Designing a nanobody against a Burkholderia fimbrial-type adhesion domain

The target was a fimbrial-type adhesion domain-containing protein from Burkholderia: MPPVSAGKLNQAGATAGDTGFNIGLSCQSGSNVYVTLTDLTDPSNTSTNLSLVPGSTASDVKLRILRNGNPVGFGPDSADPGNPNQWLVGPSSSTSSIPLSAQYVSTGRVTPGTVKGAATFTLSYQ

The starting nanobody, numbered sequentially along its chain, was: QVQLVESGGGSVQAGGSLRLSCAASGYTSRLYLMGWFRQAPGKEREGVAALSIPMGKTYYADSVKGRFTVSLDNAKNTVYLQMNSLKPEDTALYYCAASSHLLFGDDPFYLYNYWGQGTQVTVSA

Predicted starting complex, target first:
Amino acid sequence: MPPVSAGKLNQAGATAGDTGFNIGLSCQSGSNVYVTLTDLTDPSNTSTNLSLVPGSTASDVKLRILRNGNPVGFGPDSADPGNPNQWLVGPSSSTSSIPLSAQYVSTGRVTPGTVKGAATFTLSYQ
Amino acid sequence: QVQLVESGGGSVQAGGSLRLSCAASGYTSRLYLMGWFRQAPGKEREGVAALSIPMGKTYYADSVKGRFTVSLDNAKNTVYLQMNSLKPEDTALYYCAASSHLLFGDDPFYLYNYWGQGTQVTVSA
């Protein structure tokens, strides 16, 4: 993601640095593909704000992942049906990627520094 | 299970070029970041160049911008580092590294969980 000045993140809820990305898939056949994103730094996090990794130096800033322009929530690393904040991607036979975006989000008065976040994802065939 | 094997290191005179290769192999892995680090004698290891596969973006340390290019051959699971206009200060052990995590933010040189053995690059004046 490109660096962004604290001036664009000058109040709580402000966002910047929107960057599209795709998770490439090799889906197993037979069902629908569901996905959950897990906050690697705090696996219990079920909010839409991704925790910063230790060693990040910016304050009052987090990261969010967008699906169709809307923030997604994080959930446990589980493939179980009904996992929190799990969503349907599509049929396994026609699903080859998950298109998403990442953005910076302010949670207060941002102080400059590095912003680092990490996530994993888990597929579920239902 | 992921293994990274570097090649292409060697000795070259200042102003010369080298191309490093890093072949990735393993089972069930999804690699999302692939990058190059280097360590000179008596120095800490530093990030040199990285490529985010999901974002399709490349990142470079300021000391190598405009001289080094990282690229990926998806069909071969191989990342390359083209090093041009080499300087004696580029002399180091170069490591290929990869991450199986989705990484976000403005610093692409953290949480690499797979590492190669390194290949020596020596640049003489």
């Amino acid at each position: 993601m490109p660096p962004v000045s604290a001036g664009k993140l000058n109040q709580a809820g402000a966002t910047a640095g929107d960057t599209g990305f795709n998770i490439g898939l090799s889906c197993q056949s037979g069902s629908n593909v569901y996905v959950t994103l897990t906050d690697l730094t705090d696996p219990s996090n079920t909010s839409t704000n991704l925790s910063l990794v230790p060693g990040s130096t910016a304050s009052d800033v987090k990261l969010r992942i967008l699906r169709n322009g809307n923030p997604v929530g994080f959930g446990p690393d589980s493939a179980d049906p009904g996992n929190p904040n799990q969503w349907l991607v599509g049929p396994s036979s026609s699903t080859s990627s998950i298109p998403l975006s990442a953005q910076y989000v302010s949670t207060g008065r941002v102080t400059p520094g590095t912003v680092k976040g990490a996530a994993t994802f888990t597929l579920s065939y239902q | 299970q992921v293994q990274l094997v570097e090649s292409g290191g060697g000795s070259v005179q200042a102003g010369g070029s080298l191309r490093l290769s890093c072949a990735a192999s393993g089972y069930t892995s999804r690699l999302y970041l692939m990058g190059w680090f280097r360590q000179a004698p008596g120095k800490e290891r530093e990030g040199v160049a990285a490529l985010s596969i999901p974002m399709g973006k490349t990142y470079y340390a300021d000391s190598v911008k405009g001289r080094f290019t990282v690229s990926l051959d998806n069909a071969k699971n191989t990342v390359y580092l083209q090093m041009n206009s080499l300087k004696p200060e580029d002399t180091a052990l170069y490591y290929c590294a990869a991450s199986s995590h989705l990484l976000f933010g403005d610093d692409p040189f953290y949480l690499y969980n797979y590492w190669g053995q390194g290949t020596q690059v020596t640049v003489s004046a």

All structures and effects described here were computed, and none was measured in an experiment.

The first trial was M34L, in the binder's CDR1, where Met34 had no consistent contact with the target. The variant was predicted to bind more tightly and became the running best. Leu34 did not engage the target either, and the binder's Asp106 lost its packing against target Val115. These contacts do not explain the gain, though a branched, less flexible side chain may have altered how the binding loops were supported.

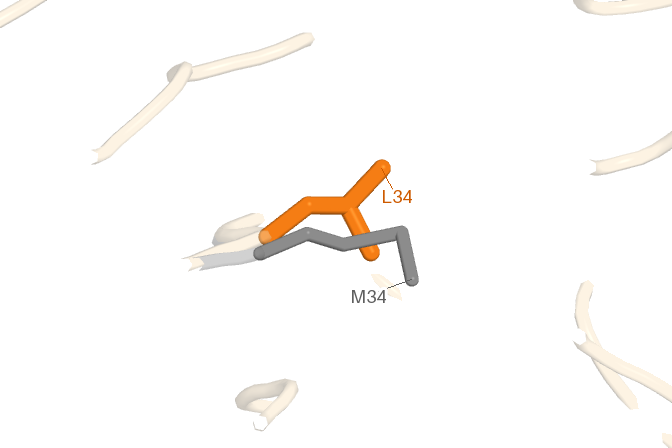
M34L is shown with the old side chain in gray and the new one in orange, while target residues, blue in the close-ups, are too distant to appear here. The close-ups each come from a single predicted structure, whose polar contacts are dashed; the text goes by what most predictions agree on, which may be fewer bonds.

The next swap, F104L, was in CDR3. The binder's Phe104 sat among target Phe21, Leu50, Leu63, Ile65, Ala102 and Gly117, and made a main-chain hydrogen bond with Gly117. The leucine variant was a poorer predicted binder and was dropped. It kept the hydrogen bond, but its packing shrank to Ile65 and Ala102, a loss that Asp106's renewed contact with target Val115 did not offset. Leucine is suitably hydrophobic, but was probably too small to fill this pocket.

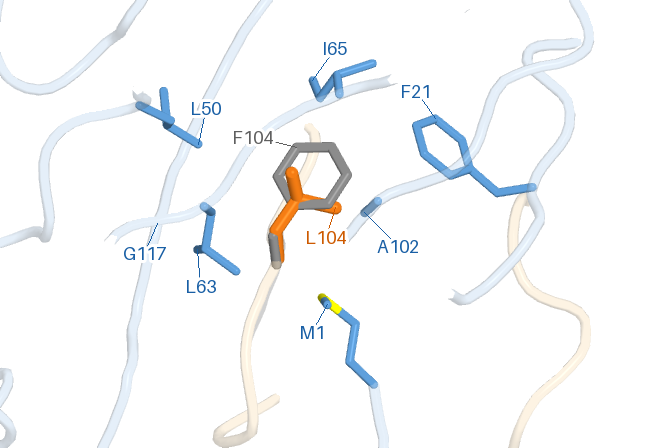
F104L is shown among target Met1, Phe21, Leu50, Leu63, Ile65, Ala102 and Gly117.

Y59L changed a CDR2 tyrosine whose side chain hydrogen-bonded to the backbone of target Met1. The predicted effect was strongly negative, and Tyr59 stayed. The variant could not be placed reliably on the target, so its contacts are unknown. Leucine has neither the reach nor the hydroxyl of tyrosine, which suggests that this link to the start of the target chain mattered.

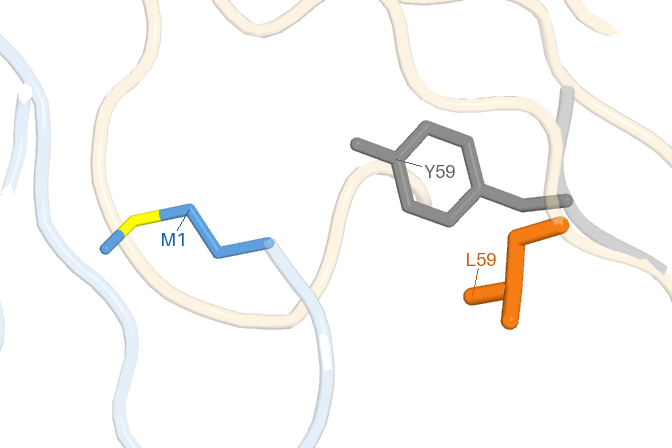
Y59L is laid onto the earlier design's pose beside target Met1.

M55Y+Y59I altered that tyrosine together with another CDR2 residue, Met55, which lay against target Met1, Thr19 and Phe21. The pair was predicted to bind much more weakly and was discarded. Again no trustworthy complex emerged. Isoleucine cannot make the tyrosine's hydrogen bond any more than leucine can, so that loss may have been enough. A rigid ring might also fit poorly where the flexible methionine lay, but M55Y was not tested alone.

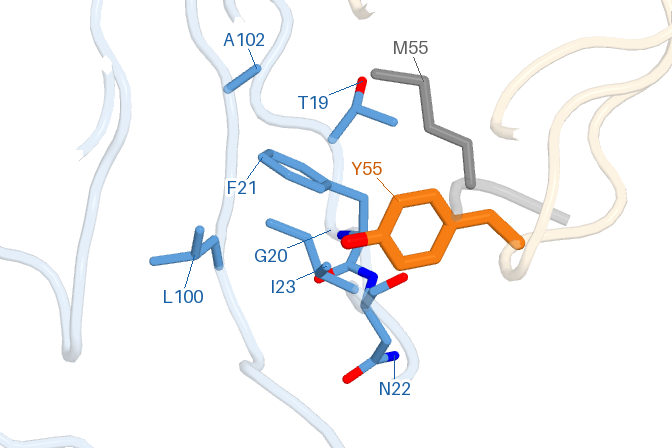
M55Y is superimposed on the earlier pose, with target Thr19 through Ile23, Leu100 and Ala102.

F104W+L111F enlarged two CDR3 side chains. The binder's Phe104 occupied the hydrophobic pocket, while Leu111 only grazed target Leu40, Val53 and Ala118. This was a far poorer predicted binder, and neither swap was kept. Its binding mode was too uncertain to interpret. Tryptophan may have overfilled a pocket that leucine had underfilled, although the change at 111 could have contributed.

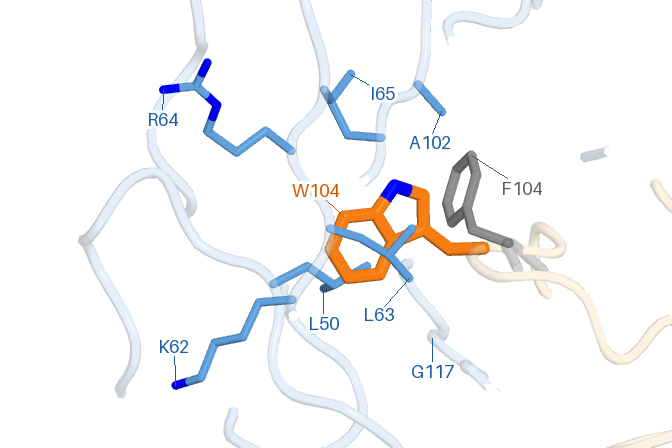
F104W is overlaid on the earlier pose, near target Leu50, Leu63, Ile65, Ala102 and Gly117.

Another CDR3 pair, H101Y+D106N, followed. The binder's His101 rested on target Leu40. Asp106 touched target Thr114 and hydrogen-bonded to the Val115 backbone through both its side chain and its main chain. Together the swaps were predicted to be helpful, and both entered the running best.

Tyr101 kept Leu40 and also reached target Thr120. Asn106 preserved the aspartate's interactions, packed against Val115, and added hydrogen bonds from its side chain to the backbone of target Gly113 and from its own backbone to target Tyr104. Meanwhile the binder's Arg30 lost touch with target Phe121. An amide can donate hydrogen bonds as well as accept them, so it plausibly suits an exposed stretch of backbone better than a carboxylate does. The larger ring at 101 also covered more surface, however, and the credit cannot be divided.

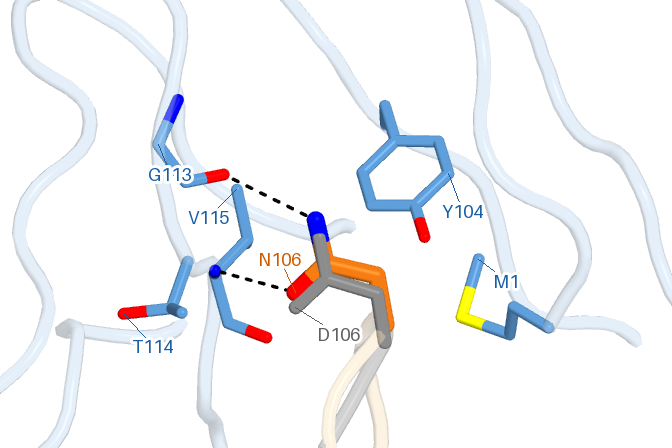
D106N is shown with target Met1, Tyr104, Gly113, Thr114 and Val115.

L103G+G105N changed the residues on either side of the binder's Phe104. Leu103 lay against target Ala118, and Gly105 made a main-chain hydrogen bond with target Met1. The variant was predicted to bind far more weakly, leaving the running best unchanged. No dependable pose was found. Glycine at 103 would remove packing and loosen the backbone, while asparagine at 105 would add a side chain where there had been none. Either could have unsettled the segment that holds the phenylalanine in its pocket.

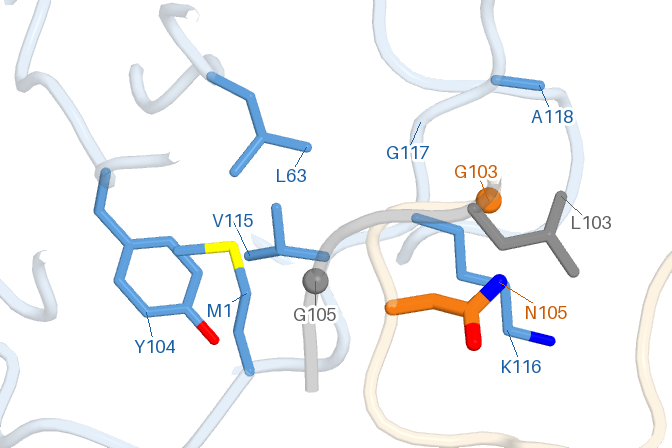
L103G+G105N is shown near target Met1, Leu63, Tyr104 and Val115 through Ala118.

In CDR1, L31I replaced a leucine that had no lasting contact with the target. The swap was predicted to be harmless but brought no clear benefit, so it was not carried forward. Ile31 likewise stayed out of the interface. Its neighbor Arg30 regained target Phe121 and hydrogen-bonded to that residue's backbone, which suggests that this arginine's contacts could come and go at little cost.

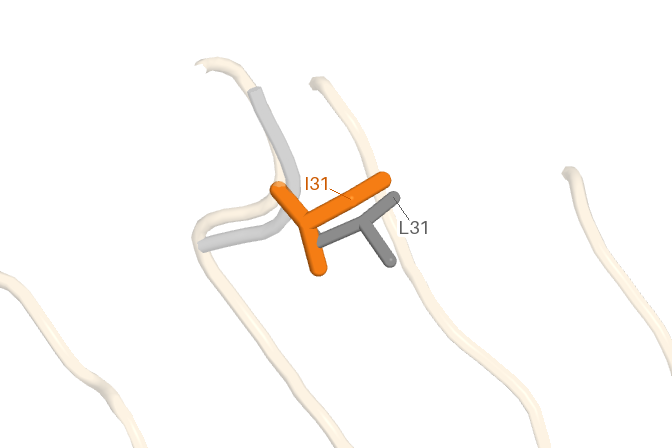
L31I is shown with no target residue near enough to be drawn.

L102F returned to CDR3, where the binder's Leu102 touched target Ile23 and paired through its main chain with Ala119. The predicted effect was negative, and the leucine was retained. Phe102 kept both interactions and added packing against target Ala119 and Phe121, but the adjacent Leu103 lost its contact with target Ala118. The bulkier ring may have nudged this segment out of its best fit along the target strand. A residue can gain contacts without improving the interface as a whole.

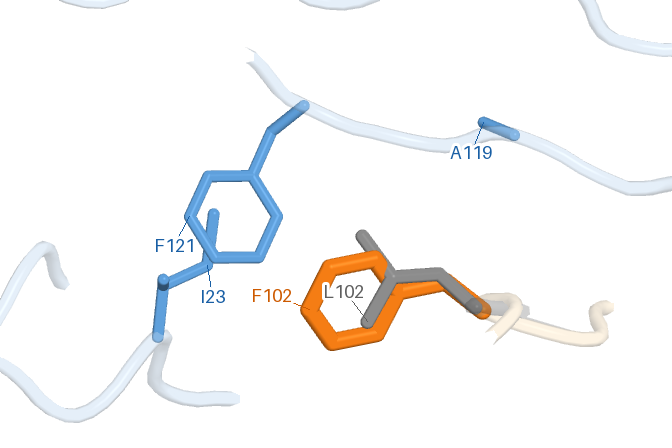
L102F is shown against target Ile23, Ala119 and Phe121.

N106Y+L111F put aromatic rings at two CDR3 positions. The binder's Asn106 hydrogen-bonded with target Tyr104, Gly113 and Val115 and lay against Thr114 and Val115, while Leu111 touched target Val53. The combination was predicted to be very harmful and was set aside. The modelling gave no reliable arrangement of the two chains. Tyrosine is unlikely to reproduce the short-range hydrogen bonds of a compact amide. Still, L111F had now appeared in two heavy losses, never on its own, so it may share the blame.

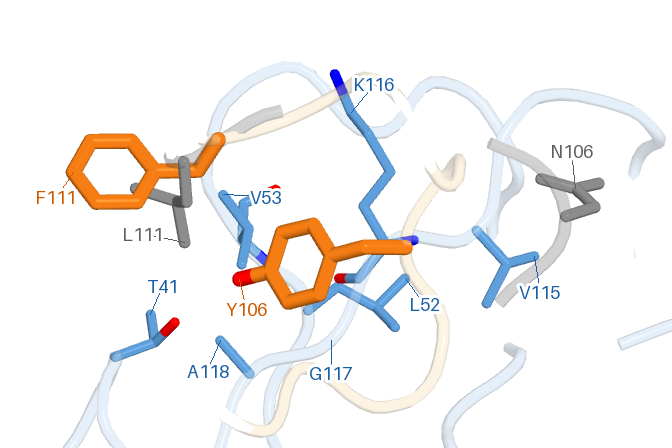
N106Y+L111F is laid onto the earlier pose, with target Thr41, Leu52, Val53 and Val115 through Ala118.

F104E replaced the binder ring enclosed by target Phe21, Leu50, Leu63, Ile65 and Ala102. The result was a much poorer predicted binder, and Phe104 remained. No convincing complex was obtained. Glutamate would give up the aromatic packing and bury a charge among nonpolar side chains. Together with the leucine and tryptophan variants, this pointed to a pocket selective for both hydrophobicity and size.

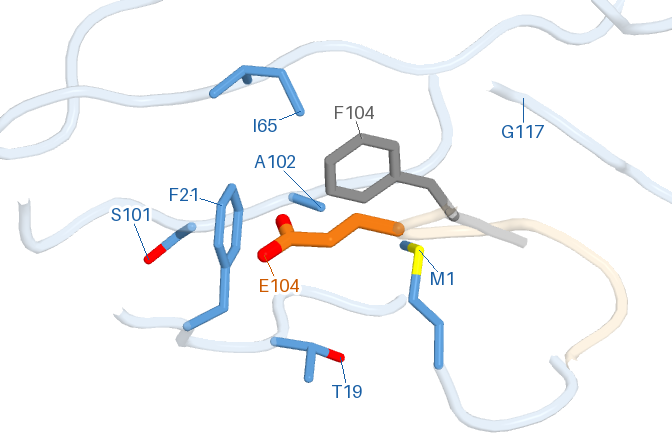
F104E is overlaid on the earlier pose, among target Met1, Thr19, Phe21, Ile65, Ala102 and Gly117.

G105F changed, by itself, the binder glycine whose main chain bonded with target Met1. Predicted binding became far weaker, and the swap was rejected. The variant had no well-defined position on the target. With its backbone held so close to the target chain, this residue probably had no room for a ring.

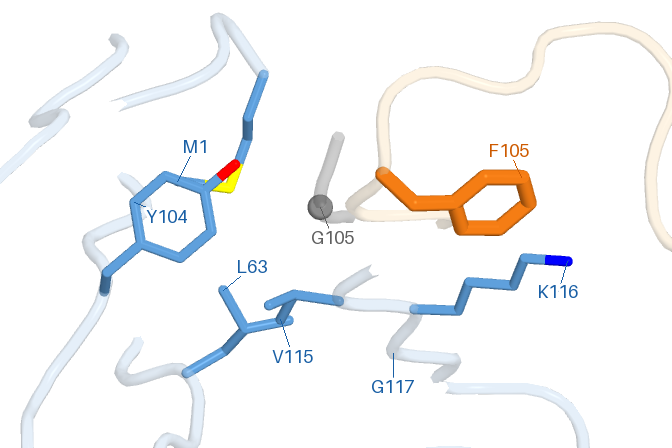
G105F is shown with target Met1, Leu63, Tyr104, Val115, Lys116 and Gly117.

G105R put a long, flexible, charged side chain on that same Met1-bonded position. Here too the predicted effect was strongly negative, so glycine stayed. The complex again could not be modelled with confidence. Aromatic and charged replacements had both fared badly, as had the pair containing asparagine. The simplest inference is that the site lacks space for such side chains, or needs a backbone conformation that glycine adopts most easily.

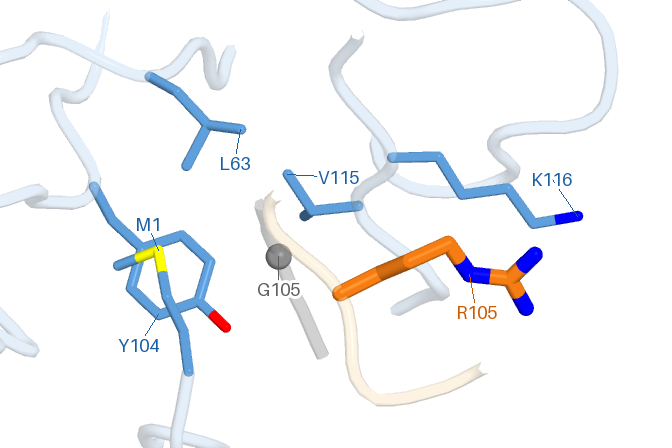
G105R is shown beside target Met1, Leu63, Tyr104, Val115 and Lys116.

S52N+Y110F combined swaps in CDR2 and CDR3. The binder's Ser52 had no regular partner on the target. Tyr110 lay against target Val53, Lys116 and Gly117, and its hydroxyl bonded to the Gly117 backbone. This variant was a better predicted binder and took over as the running best.

Asn52 did not engage the target, and Phe110 kept the ring's packing without the hydrogen bond. The binder's Lys57 also lost contact with target Thr19. The contacts alone do not account for the gain. The hydroxyl may not have repaid the cost of shedding its water, or Asn52 may have steadied CDR2, but neither swap was isolated.

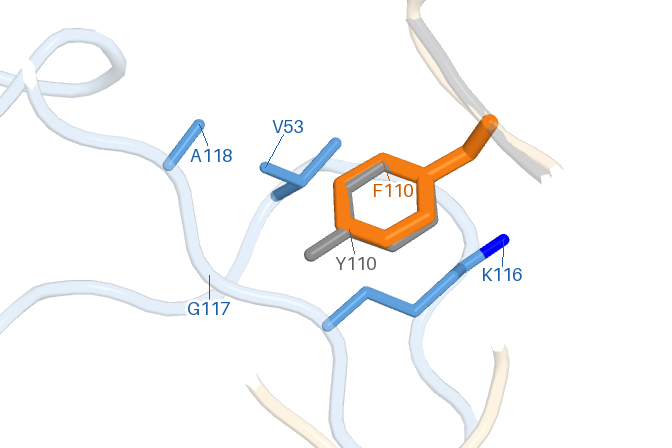
Y110F is shown with target Val53, Lys116, Gly117 and Ala118.

Y32Q exchanged a CDR1 ring that rested on target Phe121 for a polar amide. Predicted binding was about the same, and the running best kept its tyrosine. Gln32 only brushed Phe121, but the binder's Leu102 picked up packing against target Ala119 and Phe121, and Lys57 returned to target Thr19. Asn106 lost its hydrogen bond to target Tyr104. These shifts may have balanced out, and the ring at 32 appeared dispensable.

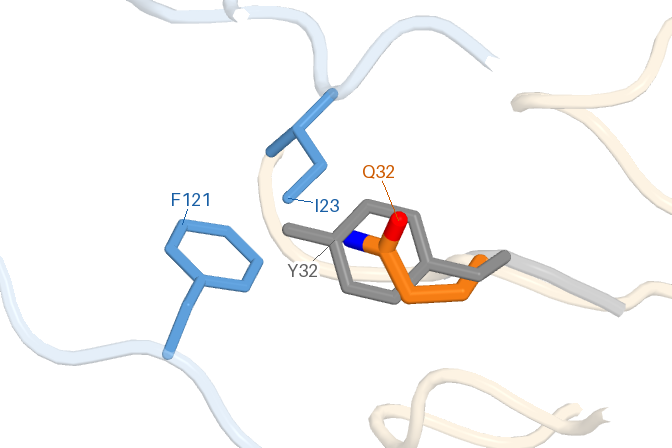
Y32Q is shown near target Ile23 and Phe121.

The best design overall carried M34L+S52N+H101Y+D106N+Y110F. It had a confidently modelled interface and was predicted to bind far more tightly than the starting nanobody.

Its sequence was: QVQLVESGGGSVQAGGSLRLSCAASGYTSRLYLLGWFRQAPGKEREGVAALNIPMGKTYYADSVKGRFTVSLDNAKNTVYLQMNSLKPEDTALYYCAASSYLLFGNDPFFLYNYWGQGTQVTVSA

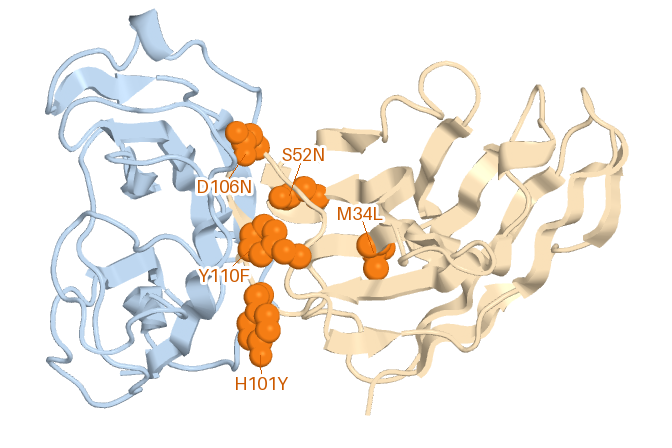
The whole final complex is shown with the target in pale blue, the binder in pale orange and the side chains that differ from the start as orange spheres.

For this target, the predictions favor a CDR3 that runs along target residues 115 to 119, with main-chain hydrogen bonds from binder positions 102, 104 and 106. Binder position 104 wants phenylalanine to fill the pocket of target Phe21, Leu50, Leu63, Ile65 and Ala102, flanked by leucines at 102 and 103 and glycine at 105. A compact amide at 106 suits the backbone of target Gly113 and Val115. Tyrosine at 101, over target Leu40 and Thr120, and phenylalanine at 110, over Val53 and Lys116, are also favored, though these three choices each arrived in a paired swap. In CDR2, the predictions favor keeping Tyr59 for its hydrogen bond to target Met1, with Met55 lying against Met1, Thr19 and Phe21. Leucine is preferred at binder position 34, away from the interface, while 31 and 32 look tolerant.

The predictions argue against a smaller or charged residue at binder position 104, a sizeable side chain at 105, a ring at 102 and an aliphatic residue at 59. Larger rings at 55, 104, 106 and 111, and glycine at 103, are also suspect, but they were only tested alongside other swaps.